Client: The target is a Coat F domain-containing protein from Paenibacillaceae.

Its sequence: MPITAKELEYIADSMSNEDLLIKQCTAAAASCTNPQIQQVLLHQSQVHMQHYQALLNCLQQHQAIAPTQPQS

The starting antibody Fv, numbered sequentially along each chain: VH: QVQLVQSGAEVKKPGSSVKVSCKASGYPFSHLNISWVRQAPGQGLEYLGIIVLVPNYRNYNEKFKGRVTITADKSTSTAYMELSSLRSEDTAVYYCARKLALSGDDDENRPVWGQGTMVTVSS VL: DVVMTQSPLSLPVTLGQPASISCRSSQSLVDSYGDNLLYWFQQRPGQSPRRLIYEASNRDSGVPDRFSGSGSGTDFTLKISRVEAEDVGVYYCMQAIQVSVTFGQGTKLEIK

This is the structural model for those sequences.
Amino acid sequence: MPITAKELEYIADSMSNEDLLIKQCTAAAASCTNPQIQQVLLHQSQVHMQHYQALLNCLQQHQAIAPTQPQS
Amino acid sequence: QVQLVQSGAEVKKPGSSVKVSCKASGYPFSHLNISWVRQAPGQGLEYLGIIVLVPNYRNYNEKFKGRVTITADKSTSTAYMELSSLRSEDTAVYYCARKLALSGDDDENRPVWGQGTMVTVSS
Amino acid sequence: DVVMTQSPLSLPVTLGQPASISCRSSQSLVDSYGDNLLYWFQQRPGQSPRRLIYEASNRDSGVPDRFSGSGSGTDFTLKISRVEAEDVGVYYCMQAIQVSVTFGQGTKLEIK
Repeated sequence: MPITAKELEYIADSMSNEDLLIKQCTAAAASCTNPQIQQVLLHQSQVHMQHYQALLNCLQQHQAIAPTQPQS
Repeated sequence: QVQLVQSGAEVKKPGSSVKVSCKASGYPFSHLNISWVRQAPGQGLEYLGIIVLVPNYRNYNEKFKGRVTITADKSTSTAYMELSSLRSEDTAVYYCARKLALSGDDDENRPVWGQGTMVTVSS
Repeated sequence: DVVMTQSPLSLPVTLGQPASISCRSSQSLVDSYGDNLLYWFQQRPGQSPRRLIYEASNRDSGVPDRFSGSGSGTDFTLKISRVEAEDVGVYYCMQAIQVSVTFGQGTKLEIK
């Protein structure tokens, strides 16, 4: 089922936000010395990776209708 | 505070190509989602396509598929639109725009447009 | 593709009087959530377009309350209750029900 332009831009914004949070949580965990806090940050990074993948799957489900173009 | 600044005007001959740039500032590079719209003199607005940098998704108006290529450079926060096999009817102002189809009136959901780039195709 | 048809294409209006612009789509603009994916843009002479209305009837921040949008499905209207000199320009409707958005032909509003 094809997505709307509104849905595409919301999915895109959401994926961009998740990507940023993955990077921020991973960087914070790398500089953290408290093991319990480090584990929370790594867990949060994993949660955001799962959200990112769910959004990507949603977008890819619609790509059978709206194909990806080559990157130059 | 988000700004889109486009490259300068171009004069091209039929059969050549043009590449217009759109530099974004004032927001994270990971949110580079740019649509391209053109406007022939005295005419209306016409959608060309969109690039979504993450996850590297593109969509093109079928009328221009095969002639339009939209790309981005993460390091410079710049999107590009290239139109090949130019004809006189491609003479237009070319705009880039961010978040053209979102809804909501806050700064994050309001569209931002570049200043436009005049492309003149003449023999 | 969704065809967007505006009327009138030229709209001379006396200053201080109301103006009404019609936009009709070739298919329903209602999405699966019940929202009308219809947007109105204003382009003043020599400027880039500016969004006025999103989802048929919601006015953007900073847009004067003399502007209002209405309609649903395939028939939409933009109204200006009292035209001011700064309202001169071209008005476009845009559909976002498809990824490839399309615009109406534009309505040129002029003060007569």

Consultant: Every structure and binding change discussed here is computed by a model rather than measured.

Client: VH Arg58 rests against target Gln69, VH Lys99 forms a salt bridge with target Asp13, and VH Leu102 lies on target Glu9 and Tyr10. What is VH Arg58Ala + Lys99Val + Leu102Asp predicted to do to the strength of the complex?

Consultant: Nothing notable, so the starting design stays. All three positions lose their steady contacts, and VH Ala101 loses some too. However, VH Asn33 gains a hydrogen bond to target Glu9, and VH Leu100 settles against target Ala5 and Glu9, which may compensate.

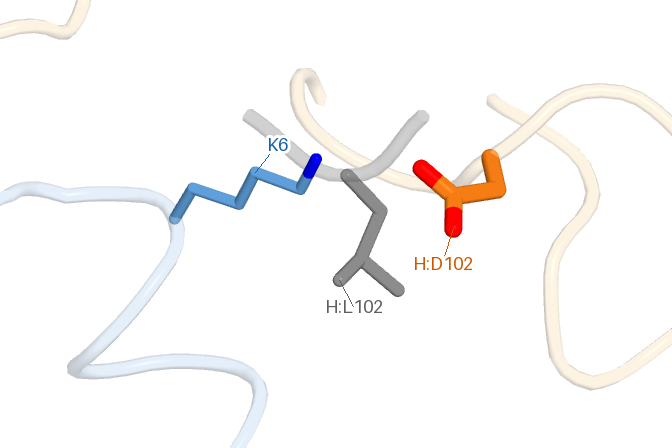
VH Leu102Asp near target Lys6, with the old side chain overlaid in gray, the new one in orange and the target in blue. These views use one predicted model apiece and draw its polar contacts as dashes; the discussion ignores those that don't recur across predictions.

Client: What is your best estimate for VH Arg58Ser alone, replacing the arginine beside target Gln69?

Consultant: Binding is preserved, by this estimate. Serine only grazes target Pro67, suggesting that the arginine's contact adds little.

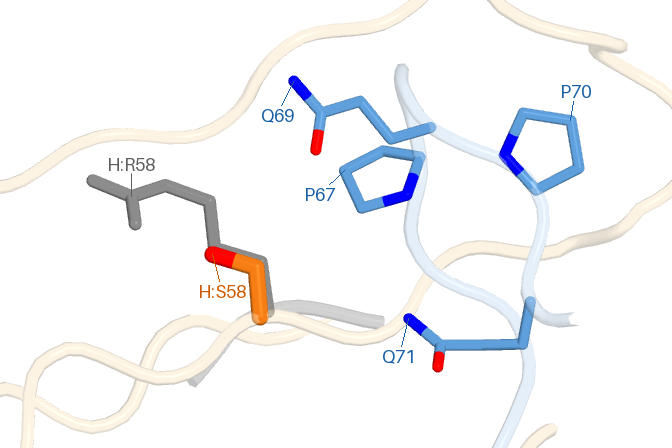
VH Arg58Ser with target Pro67, Gln69, Pro70 and Gln71.

Client: The backbones of VH Ser30 and VL Ala96 hydrogen-bond to target Ser16 and Ala5 respectively, while VH Asn56 has no stable partner. Is VH Ser30Gln + VH Asn56Gln + VL Ala96Val expected to increase affinity?

Consultant: No change is expected. VH Gln30 trades its bond for faint contact with target Asp19 and Lys23, and VH Gln56 stays unengaged. VL Val96 keeps the bond to target Ala5, which uses only backbone atoms.

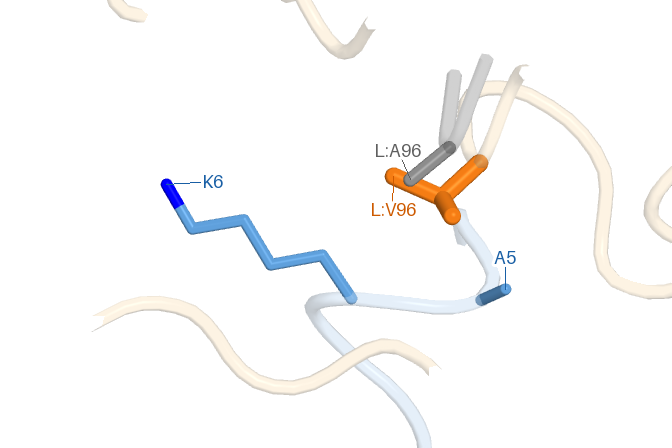
VL Ala96Val with target Ala5 and Lys6.

Client: VH Asn109 just brushes target Tyr10. Does VH Asn109Arg weaken or strengthen the grip?

Consultant: Neither; the modelled grip is essentially unchanged. Arginine engages that tyrosine just as lightly, and VH His31 loses its hydrogen bond to target Asn17 at no evident cost.

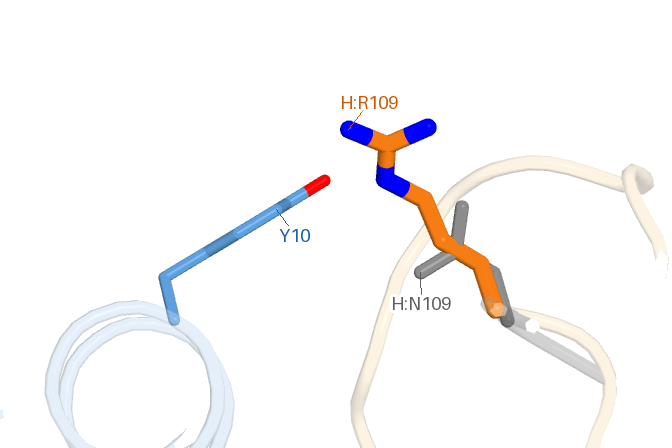
VH Asn109Arg with target Tyr10.

Client: Returning to the arginine against target Gln69, does the VH Arg58Lys mutant gain or lose affinity?

Consultant: Predicted affinity is conserved. Lysine keeps the positive charge but makes no lasting contact with the target.

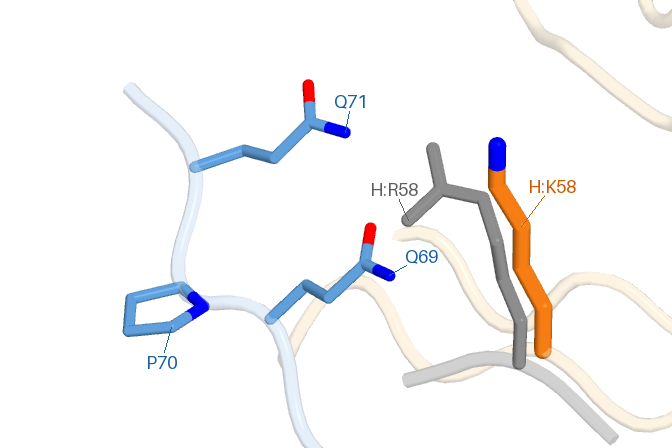
VH Arg58Lys with target Gln69, Pro70 and Gln71.

Client: Explain what VH Arg58His, at that same contact, does to binding.

Consultant: It leaves computed binding unchanged, with histidine only skimming target Gln71. This target loop seems to offer little grip. The starting Fv remains the best design so far.

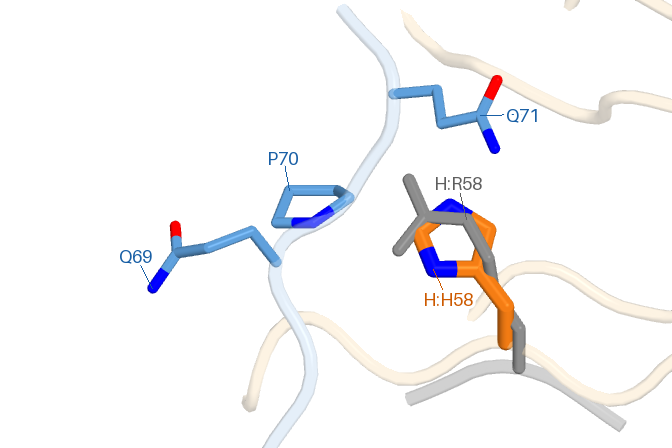
VH Arg58His with target Gln69, Pro70 and Gln71.

Client: VH Lys99 pairs with target Asp13, VH Leu102 covers target Glu9 and Tyr10, and VL Val101 grazes target Ala5. What does VH Lys99Arg + VH Leu102Gly + VL Val101Leu do to the complex?

Consultant: It is predicted to strengthen it, and this mutant becomes the best design so far. VH Arg99 lies against target Glu9 and forms salt bridges with both Glu9 and Asp13. VH Gly102 has no steady contact, and VL Leu101 remains marginal. VH Val52 now meets target Leu8 and VH Ser103 meets target Lys6, while VH Ala101 loses its backbone bond to target Glu9. Arginine's broad charged group plausibly suits acids one helical turn apart, but the substitutions arrive together, so none can take the credit alone.

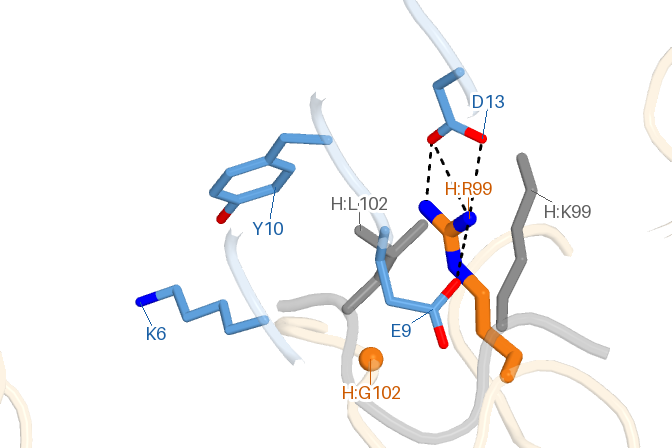
VH Lys99Arg + Leu102Gly with target Lys6, Glu9, Tyr10 and Asp13.

Client: In that design, VL Asp35 forms a salt bridge with target Lys6, VL Asp31 lightly touches target Thr4 and Lys6, and VH Asn56 is unengaged. Would you estimate that VH Asn56Val + VL Asp31Asn + VL Asp35Val strengthens, weakens or preserves binding?

Consultant: It weakens binding greatly, by this estimate, and is dropped. The mutant cannot be placed reliably on the target, so its contacts are unknown. Removing negative charge around target Lys6 is a likely cause, though no substitution is isolated.

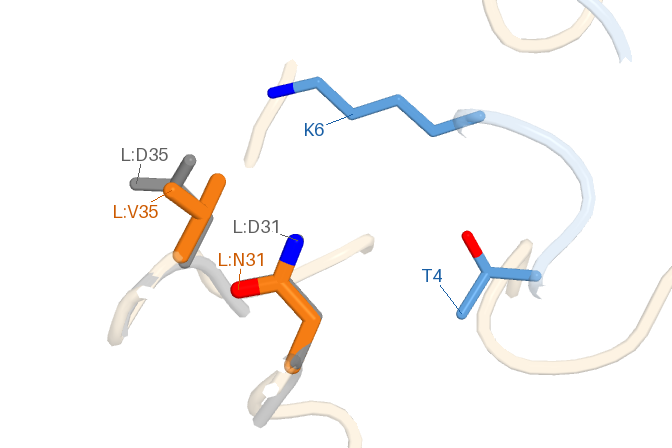
VL Asp31Asn + Asp35Val with target Thr4 and Lys6.

Client: VL Ala96 bonds backbone to backbone with target Ala5. Is VL Ala96Tyr expected to increase affinity?

Consultant: No; a large decrease is expected, so alanine stays. The bond survives, VL Tyr96 and Val99 press on target Ala5, and VL Asp31 pairs with target Lys6. Yet VH Ile50, Val52 and Val54 lose their contacts with target Leu8, Ala12 and Asp19 respectively. Since valine is tolerated here in an earlier mutant, the much larger ring may be nudging the helix away from VH.

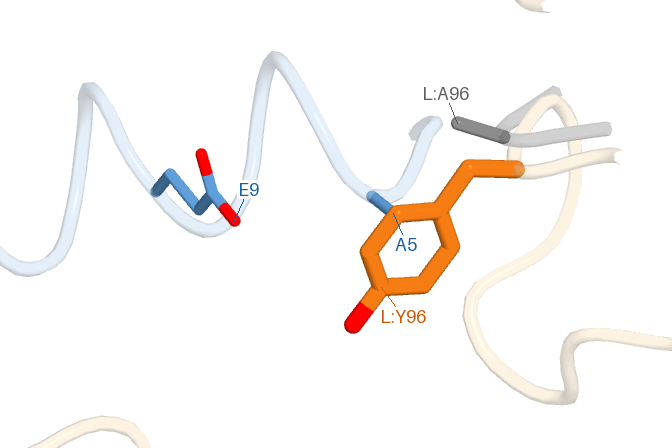
VL Ala96Tyr with target Ala5 and Glu9.

Client: VH Arg99 bridges target Glu9 and Asp13, VL Glu55 pairs with target Lys6, and VL Val99 sits against target Ile3 and Leu8. Does VH Arg99Tyr + VL Glu55Trp + VL Val99Leu weaken or strengthen the grip?

Consultant: It weakens the predicted grip and is set aside. Each new residue keeps the same neighbours, and VH Tyr99 hydrogen-bonds to target Asp13, but neither aromatic can form the old salt bridges. VL Asp31 picks up target Lys6 as VH Ser103 loses it, and VL Tyr33 meets target Glu7. Lost charge pairing probably outweighs the gains, although the three effects cannot be separated.

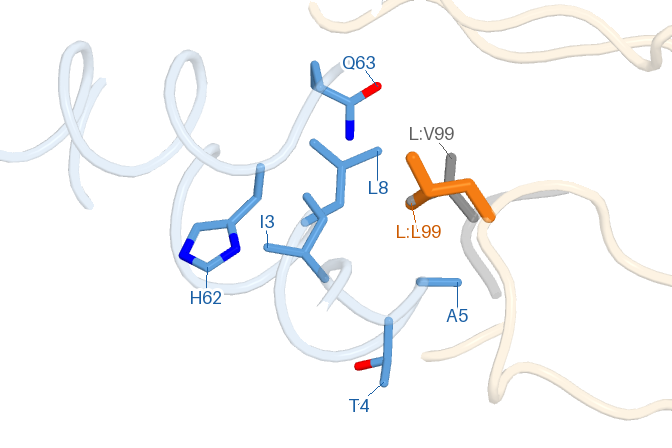
VL Val99Leu with target Ile3, Thr4, Ala5, Leu8, His62 and Gln63.

Client: VH His31 leans on target Ser16 and hydrogen-bonds to target Asn17. Does VH His31Arg gain or lose affinity against the best design so far?

Consultant: Neither; computed affinity is conserved, and histidine stays. Arginine hydrogen-bonds to both residues, apparently an even exchange. Elsewhere, VH Asn33 gains a bond to target Glu9 and VL Ile97 leaves target Thr4.

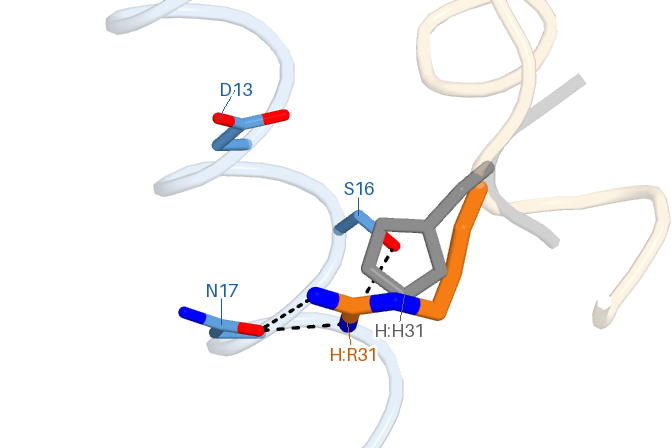
VH His31Arg with target Asp13, Ser16 and Asn17.

Client: VH Pro55 nestles among target Met15, Leu56 and Leu59. Explain what VH Pro55Ala does to binding.

Consultant: It greatly enhances predicted binding, giving a new best design so far. Alanine keeps only target Met15, but neighbouring VH Val54 exchanges its packing against target Tyr52 for a backbone hydrogen bond to it. VH His31 and Asn33 gain hydrogen bonds to target Asp19 and Glu9 respectively, while VH Val52 leaves target Ala12. Proline's ring restricts the backbone, so removing it may let the loop settle into better bonding geometry.

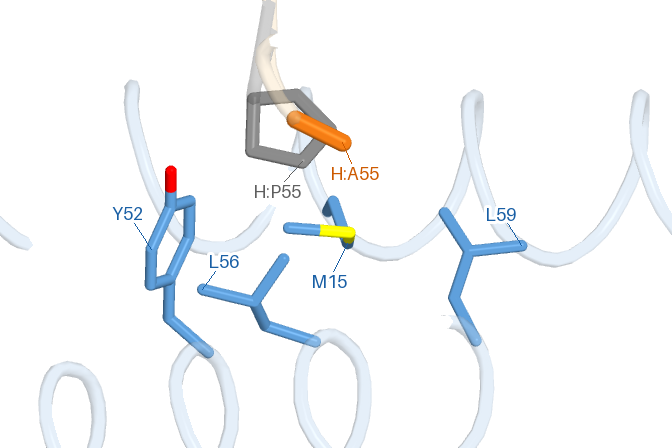
VH Pro55Ala with target Met15, Tyr52, Leu56 and Leu59.

Client: VH Arg58 now only skims target Gln63 and Gln69. What is your estimate for VH Arg58Met?

Consultant: It is predicted to preserve binding, and is not adopted. Methionine finds no steady partner, again suggesting that this side chain matters little.

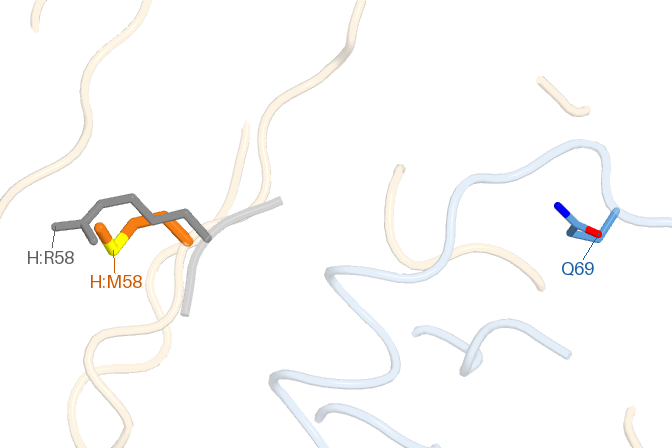
VH Arg58Met with target Gln69.

Client: VH Ile50 and Val52 both contact target Leu8, and VL Ile97 rests on target Thr4. Is VH Ile50Ala + VH Val52Tyr + VL Ile97Arg expected to increase affinity?

Consultant: No; a steep decrease is expected, and the mutant is dropped. VH Ala50 loses contact, while VH Tyr52 still meets target Leu8 and VL Arg97 still meets target Thr4. Shrinking one side chain and enlarging another may spoil the fit around the leucine, but the contacts do not single out a cause.

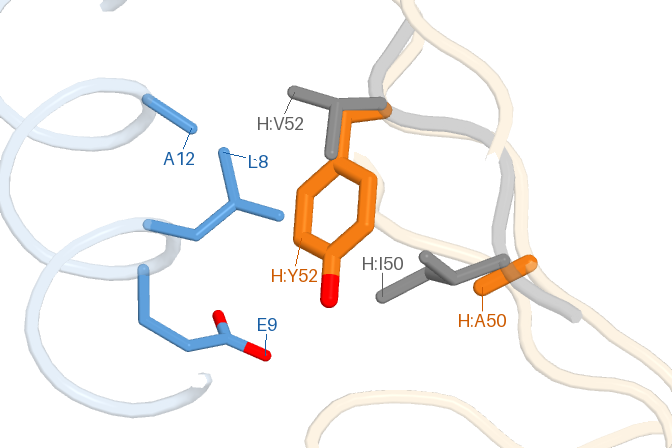
VH Ile50Ala + Val52Tyr with target Leu8, Glu9 and Ala12.

Client: VL Glu55 has its salt bridge to target Lys6. Does VL Glu55Asp loosen or tighten the grip?

Consultant: Neither, as modelled, so glutamate stays. The shorter acid keeps the bridge, and VH Ser103 adds a hydrogen bond to the same lysine. Charge seems to matter more than length here.

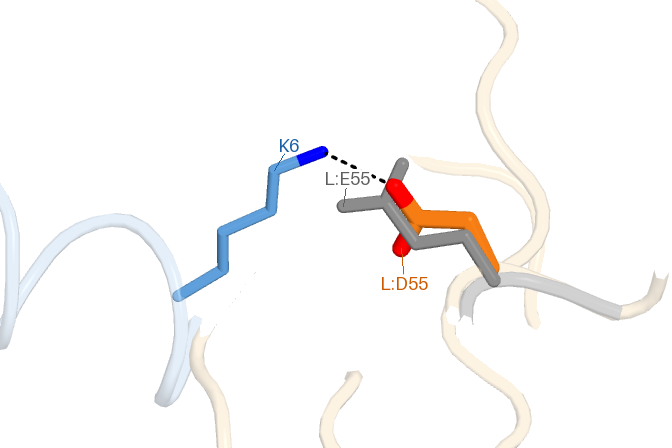
VL Glu55Asp with target Lys6.

Client: VH Ile50 lies against target Leu8. Does VH Ile50Leu gain or lose affinity?

Consultant: Predicted affinity is conserved, and isoleucine stays. The new side chain only brushes target Leu8, so a similarly sized hydrophobic residue appears sufficient even with looser contact.

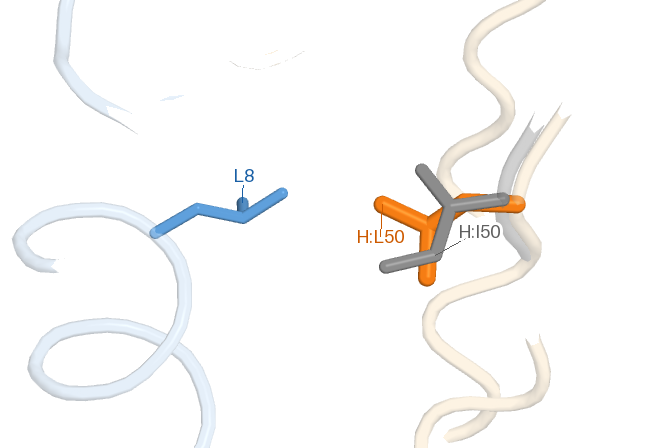
VH Ile50Leu with target Leu8.

Client: Which design is best overall?

Consultant: The one carrying VH Pro55Ala + VH Lys99Arg + VH Leu102Gly + VL Val101Leu. It is predicted to bind far better than the start, with a confidently modelled interface.

Its sequence: VH: QVQLVQSGAEVKKPGSSVKVSCKASGYPFSHLNISWVRQAPGQGLEYLGIIVLVANYRNYNEKFKGRVTITADKSTSTAYMELSSLRSEDTAVYYCARRLAGSGDDDENRPVWGQGTMVTVSS VL: DVVMTQSPLSLPVTLGQPASISCRSSQSLVDSYGDNLLYWFQQRPGQSPRRLIYEASNRDSGVPDRFSGSGSGTDFTLKISRVEAEDVGVYYCMQAIQVSLTFGQGTKLEIK

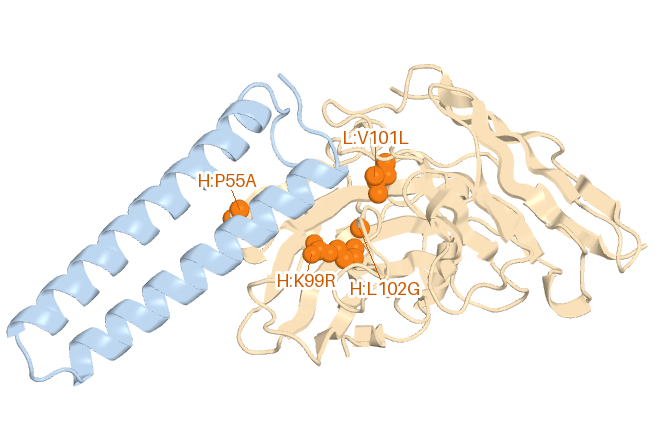
The final complex, with the target pale blue, the binder pale orange and side chains that differ from the start as orange spheres.

Client: What does this target want from a binder?

Consultant: The predictions favor complementary charges along its first helix: acids at VL 35 and 55 for target Lys6, and arginine at VH 99 for target Glu9 and Asp13, though that arginine's benefit appears only alongside VH Gly102 and VL Leu101.

They also favor medium-sized hydrophobic residues at VH 50, VH 52 and VL 99 around target Leu8, which VH Tyr57 also contacts, with VL Leu37 and Ile97 against target Thr4. VL 96 is best kept small beside target Ala5. The clearest single preference is alanine over proline at VH 55, beside target Met15, whereas VH 58 accepts varied side chains without benefit.

The predictions argue against stripping the acids around target Lys6, swapping salt bridges for aromatic rings, crowding target Ala5, or sharply resizing the side chains around target Leu8. Of these warnings, only the crowding rests on an isolated substitution.